Edits to an 83-residue minibinder against Sulfurovum thymidylate kinase

The target is thymidylate kinase from Sulfurovum sp., an enzyme that phosphorylates dTMP. None of this has been to the bench: the structures are modelled, and so is every effect on binding.

Target sequence: MYILFEGIDTCGKSTQMELLTQKHPGIITTHEPGGTAFGQQAREILLSDSLRSKRAELLLFLADRAEHYEEVVEPNHDKIVVSDRGFVSGIGYALANGDFDFDELVALNRFALKDHFPDRIILFMTDMETLKQRISEKELDGIELRGLEYLLRVQEHMKESILKLGIPHLFIDATDSIENIHQSILTYLKV
Starting design: MLIKKFNLEGLDFELYKKDSDDPNKFIGILKVKFRGKDFEISVILEKIGDKKYDFFMVPEDPAWIVIDFLKDEYYKIVKESLK

In silico complex, binder last:
Amino acid sequence: MYILFEGIDTCGKSTQMELLTQKHPGIITTHEPGGTAFGQQAREILLSDSLRSKRAELLLFLADRAEHYEEVVEPNHDKIVVSDRGFVSGIGYALANGDFDFDELVALNRFALKDHFPDRIILFMTDMETLKQRISEKELDGIELRGLEYLLRVQEHMKESILKLGIPHLFIDATDSIENIHQSILTYLKV
Amino acid sequence: MLIKKFNLEGLDFELYKKDSDDPNKFIGILKVKFRGKDFEISVILEKIGDKKYDFFMVPEDPAWIVIDFLKDEYYKIVKESLK
């Protein structure tokens, strides 16, 4: 079973992945990008100043995803594989950052994944009011506001992509308690 | 004010602390040059329990790559600054 944990970084994904693996040590955890030896090299290139094309950047993320699928996901099809990020992050950030077409991004990701999209997606969601409270109880500056708007735009693209593709999913309210979220995940995954 | 300069993966960073009266909360700015552009990234770390922290950074395109890929390193650095 191929499962994604998705969301913007403020949503407690890592905590929930730890709780899940403590409960079920047989679950394989992985991540994108950089979940393979090739993926680590791709990650280094993505951090370099030599990469200037948004198209090249997208293709390199897709190359990382393709290698990760064949090395990590596909060989473990009889197990539960939970990835910290996958194609939903890929589409969400690409739509927020560039002039990419959704259907084209889907087609590219379908190619990279050998037509094997995740079986389940857990999307951790938050909202503007929660994010504002975490930064400050006072008025935010323009840089902070722009950044929060960007994060929520990425999140909306992630959500819309999951819904358009009809992939089985659970939307998590990241403001809920750690234990309630954990129980919701266990119930949803039937583990 | 500037509290630390460091290098990660060939990128040069400057971490600035903003004024905060809460001893359990770090509010700051991380400055970096990436792909020929200068970025100012908001950084928030809050201690929410014994050895439990909430760490938040506010990205923009394309700086989200620098944030996401190196977040564990930033967390360690910022955590050392929390008193």
């Amino acid at each position: 079973m191929y499962i994604l944990f998705e969301g913007i970084d403020t949503c407690g994904k890592s905590t929930q992945m730890e709780l899940l693996t403590q409960k079920h040590p047989g679950i394989i955890t992985t991540h994108e990008p950089g979940g393979t030896a090739f993926g680590q090299q791709a990650r280094e290139i993505l951090l370099s100043d030599s990469l200037r094309s948004k198209r090249a950047e997208l293709l390199l993320f897709l190359a990382d995803r393709a290698e990760h699928y064949e090395e990590v996901v596909e060989p473990n099809h009889d197990k539960i594989v939970v990835s910290d990020r996958g194609f939903v992050s890929g589409i969400g950030y690409a739509l927020a950052n560039g002039d990419f077409d959704f259907d084209e991004l889907v087609a590219l990701n379908r190619f990279a994944l050998k037509d094997h999209f995740p079986d389940r997606i857990i999307l951790f969601m938050t909202d503007m009011e929660t994010l504002k409270q975490r930064i400050s109880e006072k008025e935010l500056d323009g840089i902070e506001l722009r950044g929060l708007e960007y994060l929520l735009r990425v999140q909306e693209h992630m959500k819309e992509s999951i819904l358009k593709l009809g992939i089985p999913h659970l939307f998590i309210d990241a403001t809920d308690s750690i234990e309630n979220i954990h129980q919701s995940i266990l119930t949803y995954l039937k583990v | 004010m500037l509290i630390k300069k460091f290098n990660l993966e060939g990128l040069d960073f400057e971490l600035y602390k903003k004024d905060s009266d809460d001893p359990n909360k770090f509010i700051g700015i991380l400055k970096v040059k990436f792909r020929g552009k200068d970025f100012e990234i908001s950084v928030i770390l809050e201690k929410i329990g014994d050895k439990k922290y909430d760490f938040f950074m506010v990205p923009e395109d394309p700086a989200w790559i620098v944030i996401d890929f190196l977040k564990d390193e930033y967390y360690k650095i910022v955590k050392e600054s929390l008193k």

The starting design lay across a mixed surface of helices and loops on the target. Its one helix carried Trp64 against the target's Phe61, Tyr93 and Tyr150, and Phe69 against Pro33, Arg43, Leu46, Leu47 and Phe61. On the strands, Phe56 and Val58 covered a greasy patch that included the target's Ile135 and Leu148, with Ile44 also touching Ile135. Charged pairs ringed these contacts: binder Lys18 with target Glu144, Arg35 with Glu57, Asp54 with Arg134, Asp61 with Lys54, Asp68 with Arg85, and Lys71 with Asp9. Arg35 also hydrogen-bonded to the target's backbone at Leu46 and Leu51. Each variant below is compared with the baseline, meaning the best design up to that point.

1. The first variant had a single edit on strand 4, isoleucine 44 to valine. It was a better predicted binder than the starting design and became the baseline. Ile44 had rested on the target's Ile135; Val44 stayed there and also touched Arg134. Both side chains are greasy and branched, so the slimmer one probably still suited Ile135.

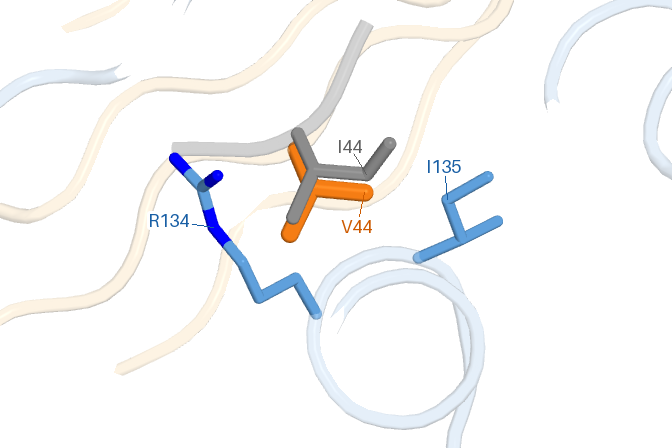
Isoleucine 44 to valine, with the old side chain in gray, the new one in orange, and the target's Arg134 and Ile135 in blue. In every panel, a dashed line is a polar contact in that particular model; the text counts only contacts that most of the models share.

2. Next came tryptophan 64 to tyrosine, on the helix. Predicted binding was essentially unchanged, so the baseline stayed. Trp64 had touched the target's Phe61, Tyr93 and Tyr150, whereas Tyr64 kept only Tyr93. An aromatic ring remained at the site, which may be why the lost contacts cost so little.

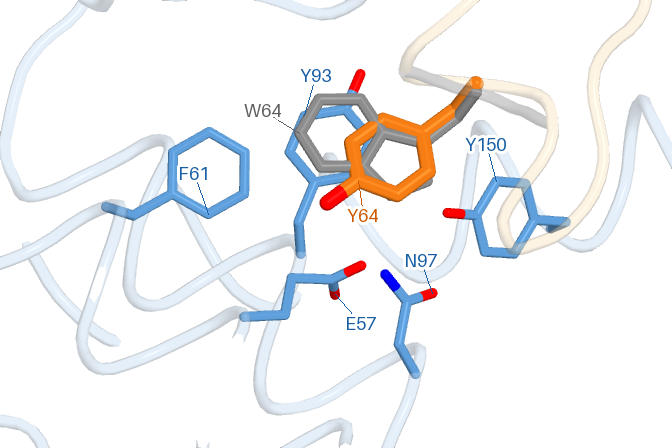
Tryptophan 64 to tyrosine, shown with the target's Glu57, Phe61, Tyr93, Asn97 and Tyr150.

3. This variant changed phenylalanine 69 to leucine, further along the helix. It was a poorer predicted binder, and the edit was not kept. Leu69 held on to the target's Pro33, Arg43, Leu46 and Leu47, and its backbone still hydrogen-bonded to Arg43, but contact with Phe61 was gone. Leucine is smaller and has no ring, which probably explains that loss. Elsewhere, binder Asp61 lost its salt bridge with target Lys54.

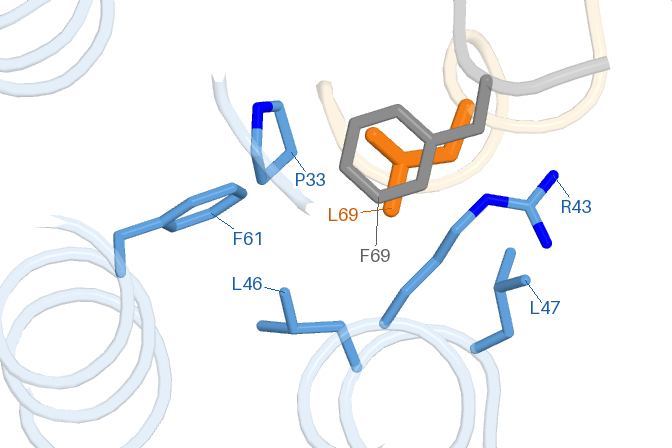
Phenylalanine 69 to leucine, shown with the target's Pro33, Arg43, Leu46, Leu47 and Phe61.

4. Two edits came together here: aspartate 54 to histidine and tryptophan 64 to histidine. Predicted binding was greatly reduced, and the baseline stood. Asp54's salt bridge with the target's Arg134 became a hydrogen bond from His54. His64 only grazed Glu57, having lost all three of tryptophan's aromatic partners. Histidine is the smaller side chain, which may account for the gap at 64, but the two edits cannot be separated.

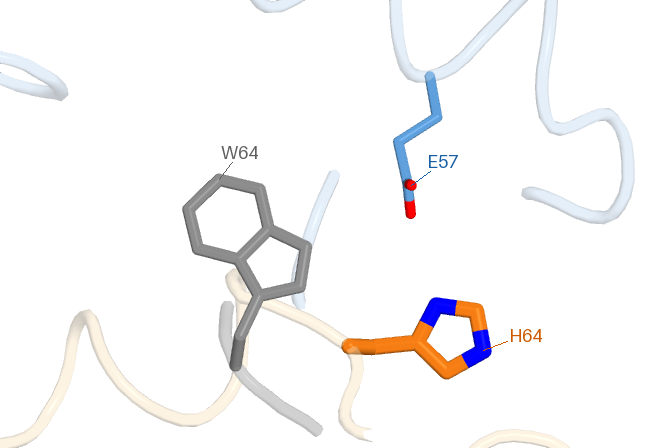
Tryptophan 64 to histidine near the target's Glu57, with the old binder laid onto the new pose.

5. Three edits followed: glutamate 9 to lysine, serine 42 to aspartate and isoleucine 65 to serine. The variant was a far poorer predicted binder and was dropped. Lys9 exchanged a contact with the target's Leu47 for a salt bridge with Glu44. Ser42 had hydrogen-bonded to Glu144, and Asp42 put a second negative charge beside it, a likely source of repulsion. Ser65 gave up Leu46, Glu57 and Phe61 for Tyr93 and a hydrogen bond to Asn97. Which edit did the most harm is unknown.

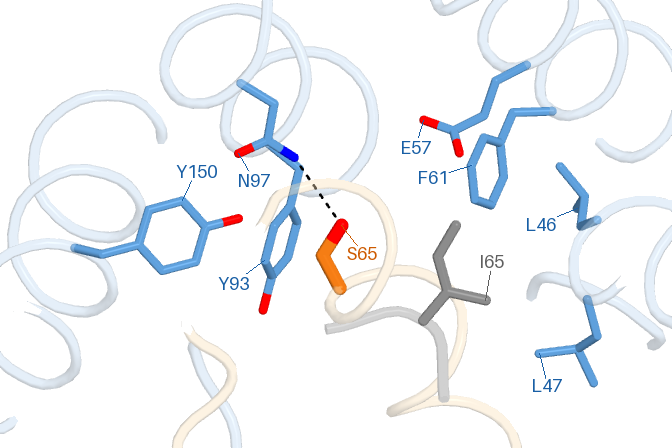
Isoleucine 65 to serine, shown with the target's Leu46, Leu47, Glu57, Phe61, Tyr93, Asn97 and Tyr150.

6. The next variant combined lysine 18 to arginine, valine 58 to glutamate and proline 59 to alanine. It was predicted to impair binding severely, so nothing was carried forward. Arg18 kept the salt bridge with the target's Glu144. Val58 had sat against Ile135, Gly147 and Leu148, while Glu58 kept only Gly147; a charged side chain is probably a poor match for that greasy patch. Ala59 lost Leu151 and only just reached Tyr150.

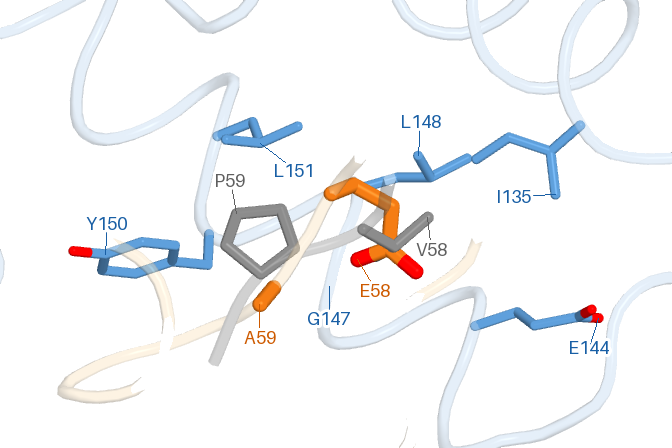
Valine 58 to glutamate and proline 59 to alanine, shown with the target's Ile135, Glu144, Gly147, Leu148, Tyr150 and Leu151.

7. Lysine 71 to leucine, on the helix, was tried alone. Predicted binding was reduced, and lysine stayed. Lys71 had formed a salt bridge with the target's Asp9; Leu71 rested on Thr10 instead. Leucine has no charge to pair with Asp9, which is the likely reason for the drop.

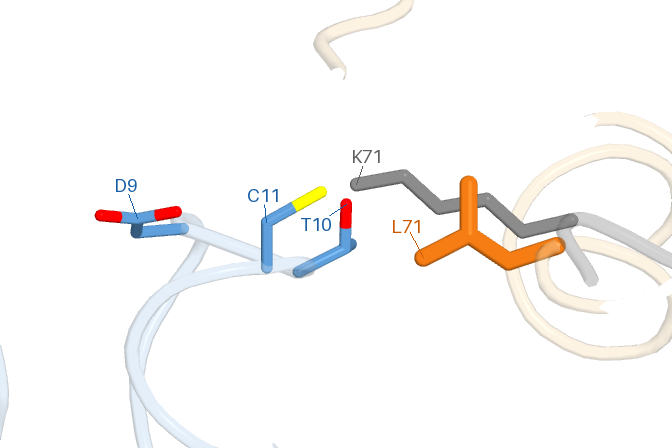
Lysine 71 to leucine, shown with the target's Asp9, Thr10 and Cys11.

8. Serine 42 to lysine was paired with phenylalanine 69 to arginine. The result was a much poorer predicted binder, and the baseline held. Lys42 formed a salt bridge with the target's Glu144, but binder Lys18 lost its own bridge to that residue. Arg69 kept Pro33 and lost Arg43, Leu46, Leu47 and Phe61, along with the backbone hydrogen bond to Arg43. A positive side chain probably fits badly beside Arg43 and the leucines, though the edits were not tested apart.

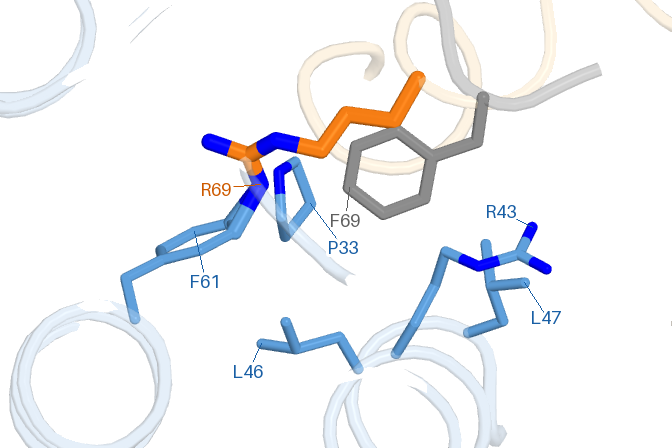
Phenylalanine 69 to arginine, shown with the target's Pro33, Arg43, Leu46, Leu47 and Phe61.

9. Aspartate 54 to tryptophan, on strand 5, was a single edit. It made a poorer predicted binder and was not kept. Trp54 lay against the target's Arg134 but could not replace aspartate's salt bridge, and neighboring Phe56 lost its own contact with Arg134. The missing negative charge is the likeliest cause.

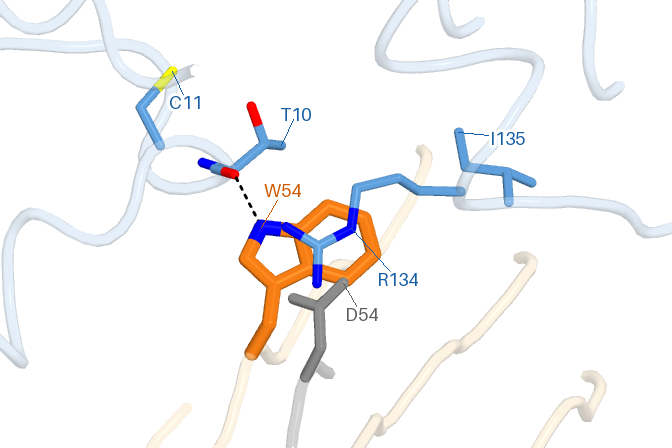
Aspartate 54 to tryptophan, shown with the target's Thr10, Cys11, Arg134 and Ile135.

10. Three helix edits were made at once: tryptophan 64 to tyrosine, isoleucine 67 to alanine and phenylalanine 69 to leucine. Predicted binding improved, and all three joined the baseline. Tyr64 touched the target's Tyr93 and Tyr150 and now hydrogen-bonded to Glu57 and Asn97, a use for its hydroxyl that may have helped. Leu69 again lost only Phe61. Position 67 had barely met the target and now did not meet it at all. Binder Glu9 also gained a salt bridge with Arg43. Since the tyrosine alone had changed nothing and the leucine alone had hurt, the gain belongs to the combination, and the alanine's share is unknown.

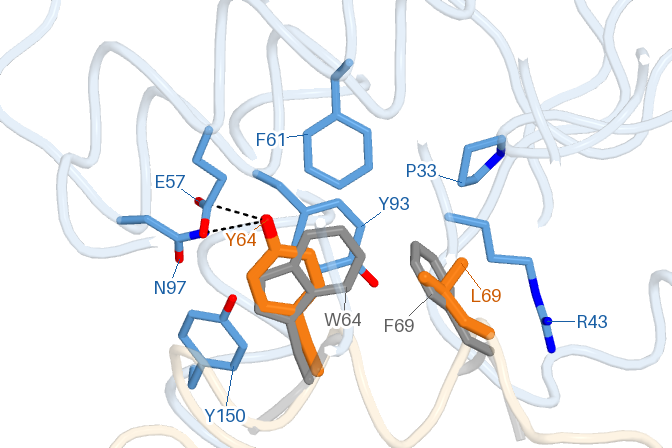
Tryptophan 64 to tyrosine and phenylalanine 69 to leucine, shown with the target's Pro33, Arg43, Glu57, Phe61, Tyr93, Asn97 and Tyr150.

11. This variant paired valine 44 to isoleucine, which undid the first edit, with tyrosine 74 to isoleucine near the end of the helix. It was a better predicted binder, and both edits were carried forward. Ile44 rested on the target's Ile135 just as Val44 had, and position 74 had no steady target contact before or after. New salt bridges appeared from binder Lys18 to Asp141 and from Glu73 to Arg43, while Tyr64 lost its hydrogen bond to Glu57. The contacts at the edited positions do not explain the gain.

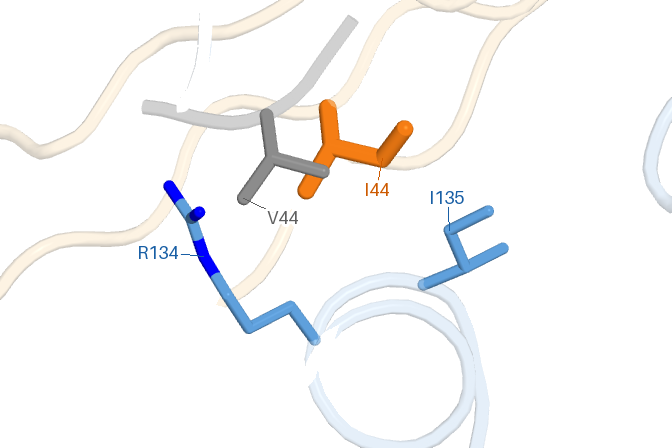
Valine 44 to isoleucine, shown with the target's Arg134 and Ile135.

12. Glutamate 9 to aspartate, arginine 35 to tyrosine and leucine 69 to glutamate were combined. Predicted binding fell sharply, and the baseline stayed. Asp9 kept the salt bridge with the target's Arg43 but lost Leu47. Tyr35 hydrogen-bonded to Glu57, yet it lost arginine's salt bridge there and its hydrogen bonds to the backbone of Leu46 and Leu51. Glu69 paired with Arg43 but left Pro33, Leu46 and Leu47. Tyrosine's lack of charge is one plausible cause among several.

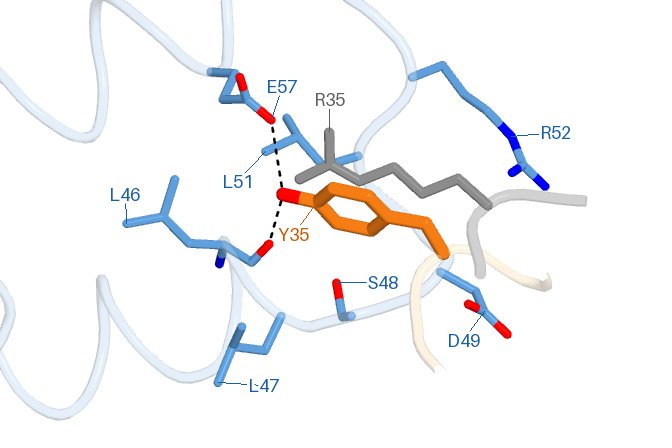
Arginine 35 to tyrosine, shown with the target's Leu46, Leu47, Ser48, Asp49, Leu51, Arg52 and Glu57.

13. The edits here were serine 42 to isoleucine, tyrosine 64 to serine and aspartate 68 to tyrosine. The variant was a far poorer predicted binder and was set aside. Ile42 touched the target's Glu144, which Ser42 had only grazed. Ser64 kept Tyr150, with a hydrogen bond, but lost Tyr93. Tyr68 gained Pro33, Phe61 and Tyr93 at the price of aspartate's salt bridge with Arg85. Extra packing probably did not repay that lost charge pair, though the three edits are not separable.

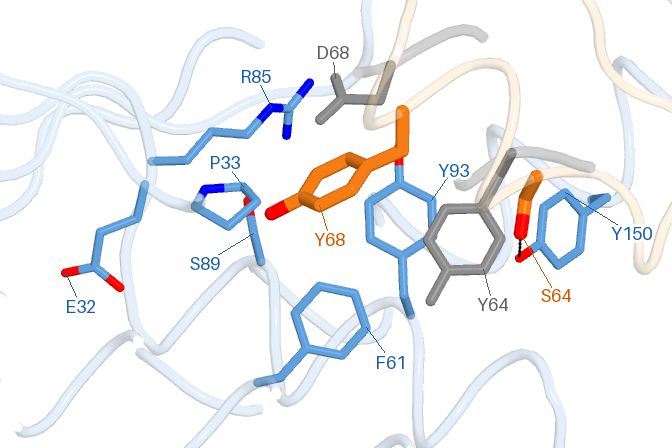
Aspartate 68 to tyrosine and tyrosine 64 to serine, shown with the target's Glu32, Pro33, Phe61, Arg85, Ser89, Tyr93 and Tyr150.

14. Lysine 18 to arginine came back, now with glutamate 40 to tyrosine and tyrosine 64 to leucine. Binding was predicted to be greatly impaired, and the baseline was untouched. Arg18 kept both salt bridges, with the target's Asp141 and Glu144, and Leu64 still met Tyr93 and Tyr150. Tyr40 lost glutamate's contact with Ile143, and binder Lys25 lost a hydrogen bond to the backbone of Gln133. These changes look too small to explain so large a drop.

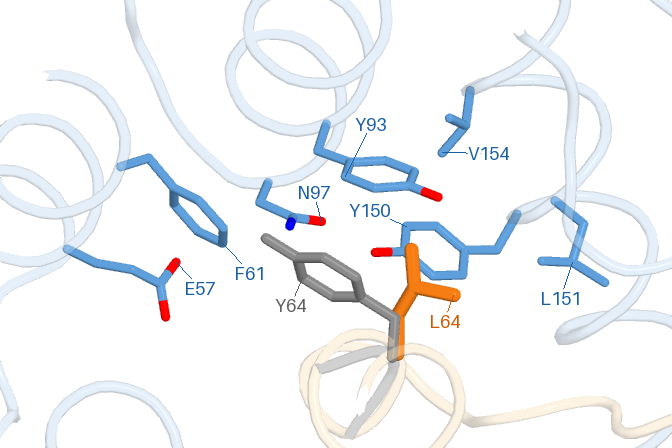
Tyrosine 64 to leucine, shown with the target's Glu57, Phe61, Tyr93, Asn97, Tyr150, Leu151 and Val154.

15. Phenylalanine 56 to lysine, on strand 5, was tested alone. It was a poorer predicted binder, so phenylalanine remained. Phe56 had covered the target's Thr10, Arg134 and Ile135. Lys56 formed a salt bridge with Asp9, but binder Lys71 lost its own bridge to that residue. The new positive charge also sat close to Arg134, where repulsion probably counted against it.

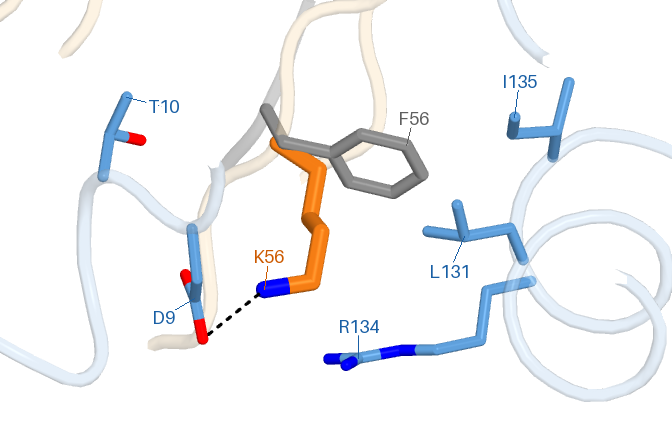
Phenylalanine 56 to lysine, shown with the target's Asp9, Thr10, Leu131, Arg134 and Ile135.

16. Glutamate 9 to alanine, tyrosine 64 to phenylalanine and valine 66 to glutamine were made together. Predicted binding was much reduced, and none was kept. Ala9 lost the salt bridge with the target's Arg43, having no charge to offer, and only grazed Leu47. Phe64 had no steady target contact, although it differs from tyrosine only by the hydroxyl. Gln66 gained hydrogen bonds to Glu57 and to the backbone of Leu46, which evidently did not compensate.

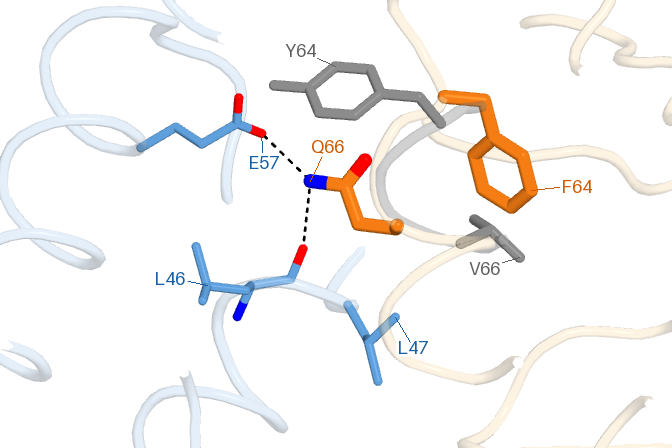
Tyrosine 64 to phenylalanine and valine 66 to glutamine near the target's Leu46, Leu47 and Glu57, with the old binder laid onto the new pose.

17. Phenylalanine 34 to isoleucine, proline 59 to isoleucine and proline 62 to alanine formed the last variant. It was a far poorer predicted binder, and the baseline stood. Phe34 had rested on the target's Leu47 and Pro59 on Leu151, while Pro62 had barely met Lys54. The model gave no trustworthy placement for the variant, so its new contacts cannot be read. Losing two rigid prolines may have loosened the binder, but that is only a guess.

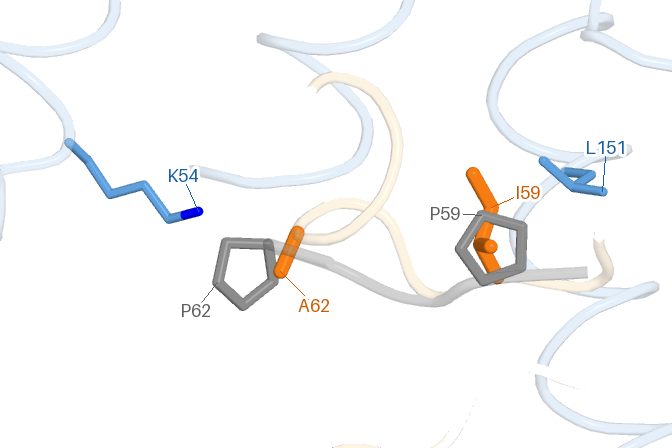
Proline 59 to isoleucine and proline 62 to alanine near the target's Lys54 and Leu151, with the variant laid onto the earlier design's pose.

The best design overall was therefore the variant from paragraph 11, predicted to bind far better than the start. It differs by four edits: tyrosine 64, alanine 67, leucine 69 and isoleucine 74. Position 44 is isoleucine again.

Final design: MLIKKFNLEGLDFELYKKDSDDPNKFIGILKVKFRGKDFEISVILEKIGDKKYDFFMVPEDPAYIVADLLKDEIYKIVKESLK

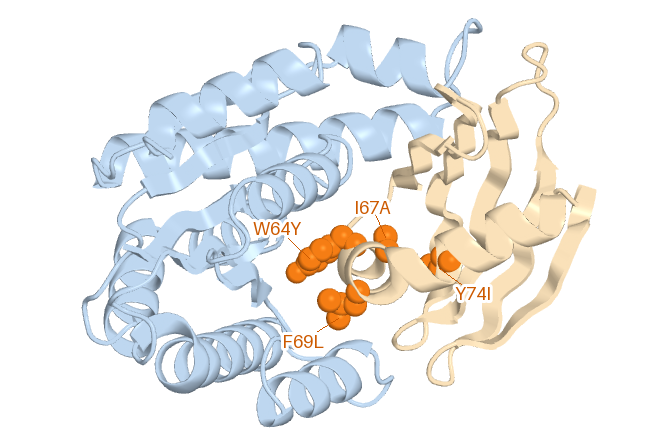
The whole final complex, with the target in pale blue, the binder in pale orange, and the side chains that differ from the start as orange spheres.

What does this target want from a binder? The predictions favor greasy side chains at the center and matched charges around them. The clearest evidence comes from edits made alone: phenylalanine at 56 over Thr10 and Ile135, aspartate at 54 facing Arg134, and lysine at 71 facing Asp9 were each preferred to the one replacement tested singly. Position 44 wants a branched, greasy residue against Ile135, and whether valine or isoleucine is better seems to depend on the rest of the design.

At 64, beside Tyr93 and Tyr150, tryptophan and tyrosine were both acceptable; histidine, serine, leucine and phenylalanine appeared only in variants that fell sharply, always with other edits. At 69, near Leu46 and Leu47, the predictions favor a greasy residue over arginine or glutamate, with leucine helping only in combination.

The support is weaker, because edits were mixed, for keeping arginine at 35 for Glu57, aspartate at 68 for Arg85, glutamate at 9 for Arg43, valine at 58 and proline at 59. Serine 42 is also best left alone, as all three replacements came in poor combinations. Above all, the predictions advise against placing like charges together, such as a negative group by Glu144 or a positive one by Arg134, and against giving up a charge pair for extra packing.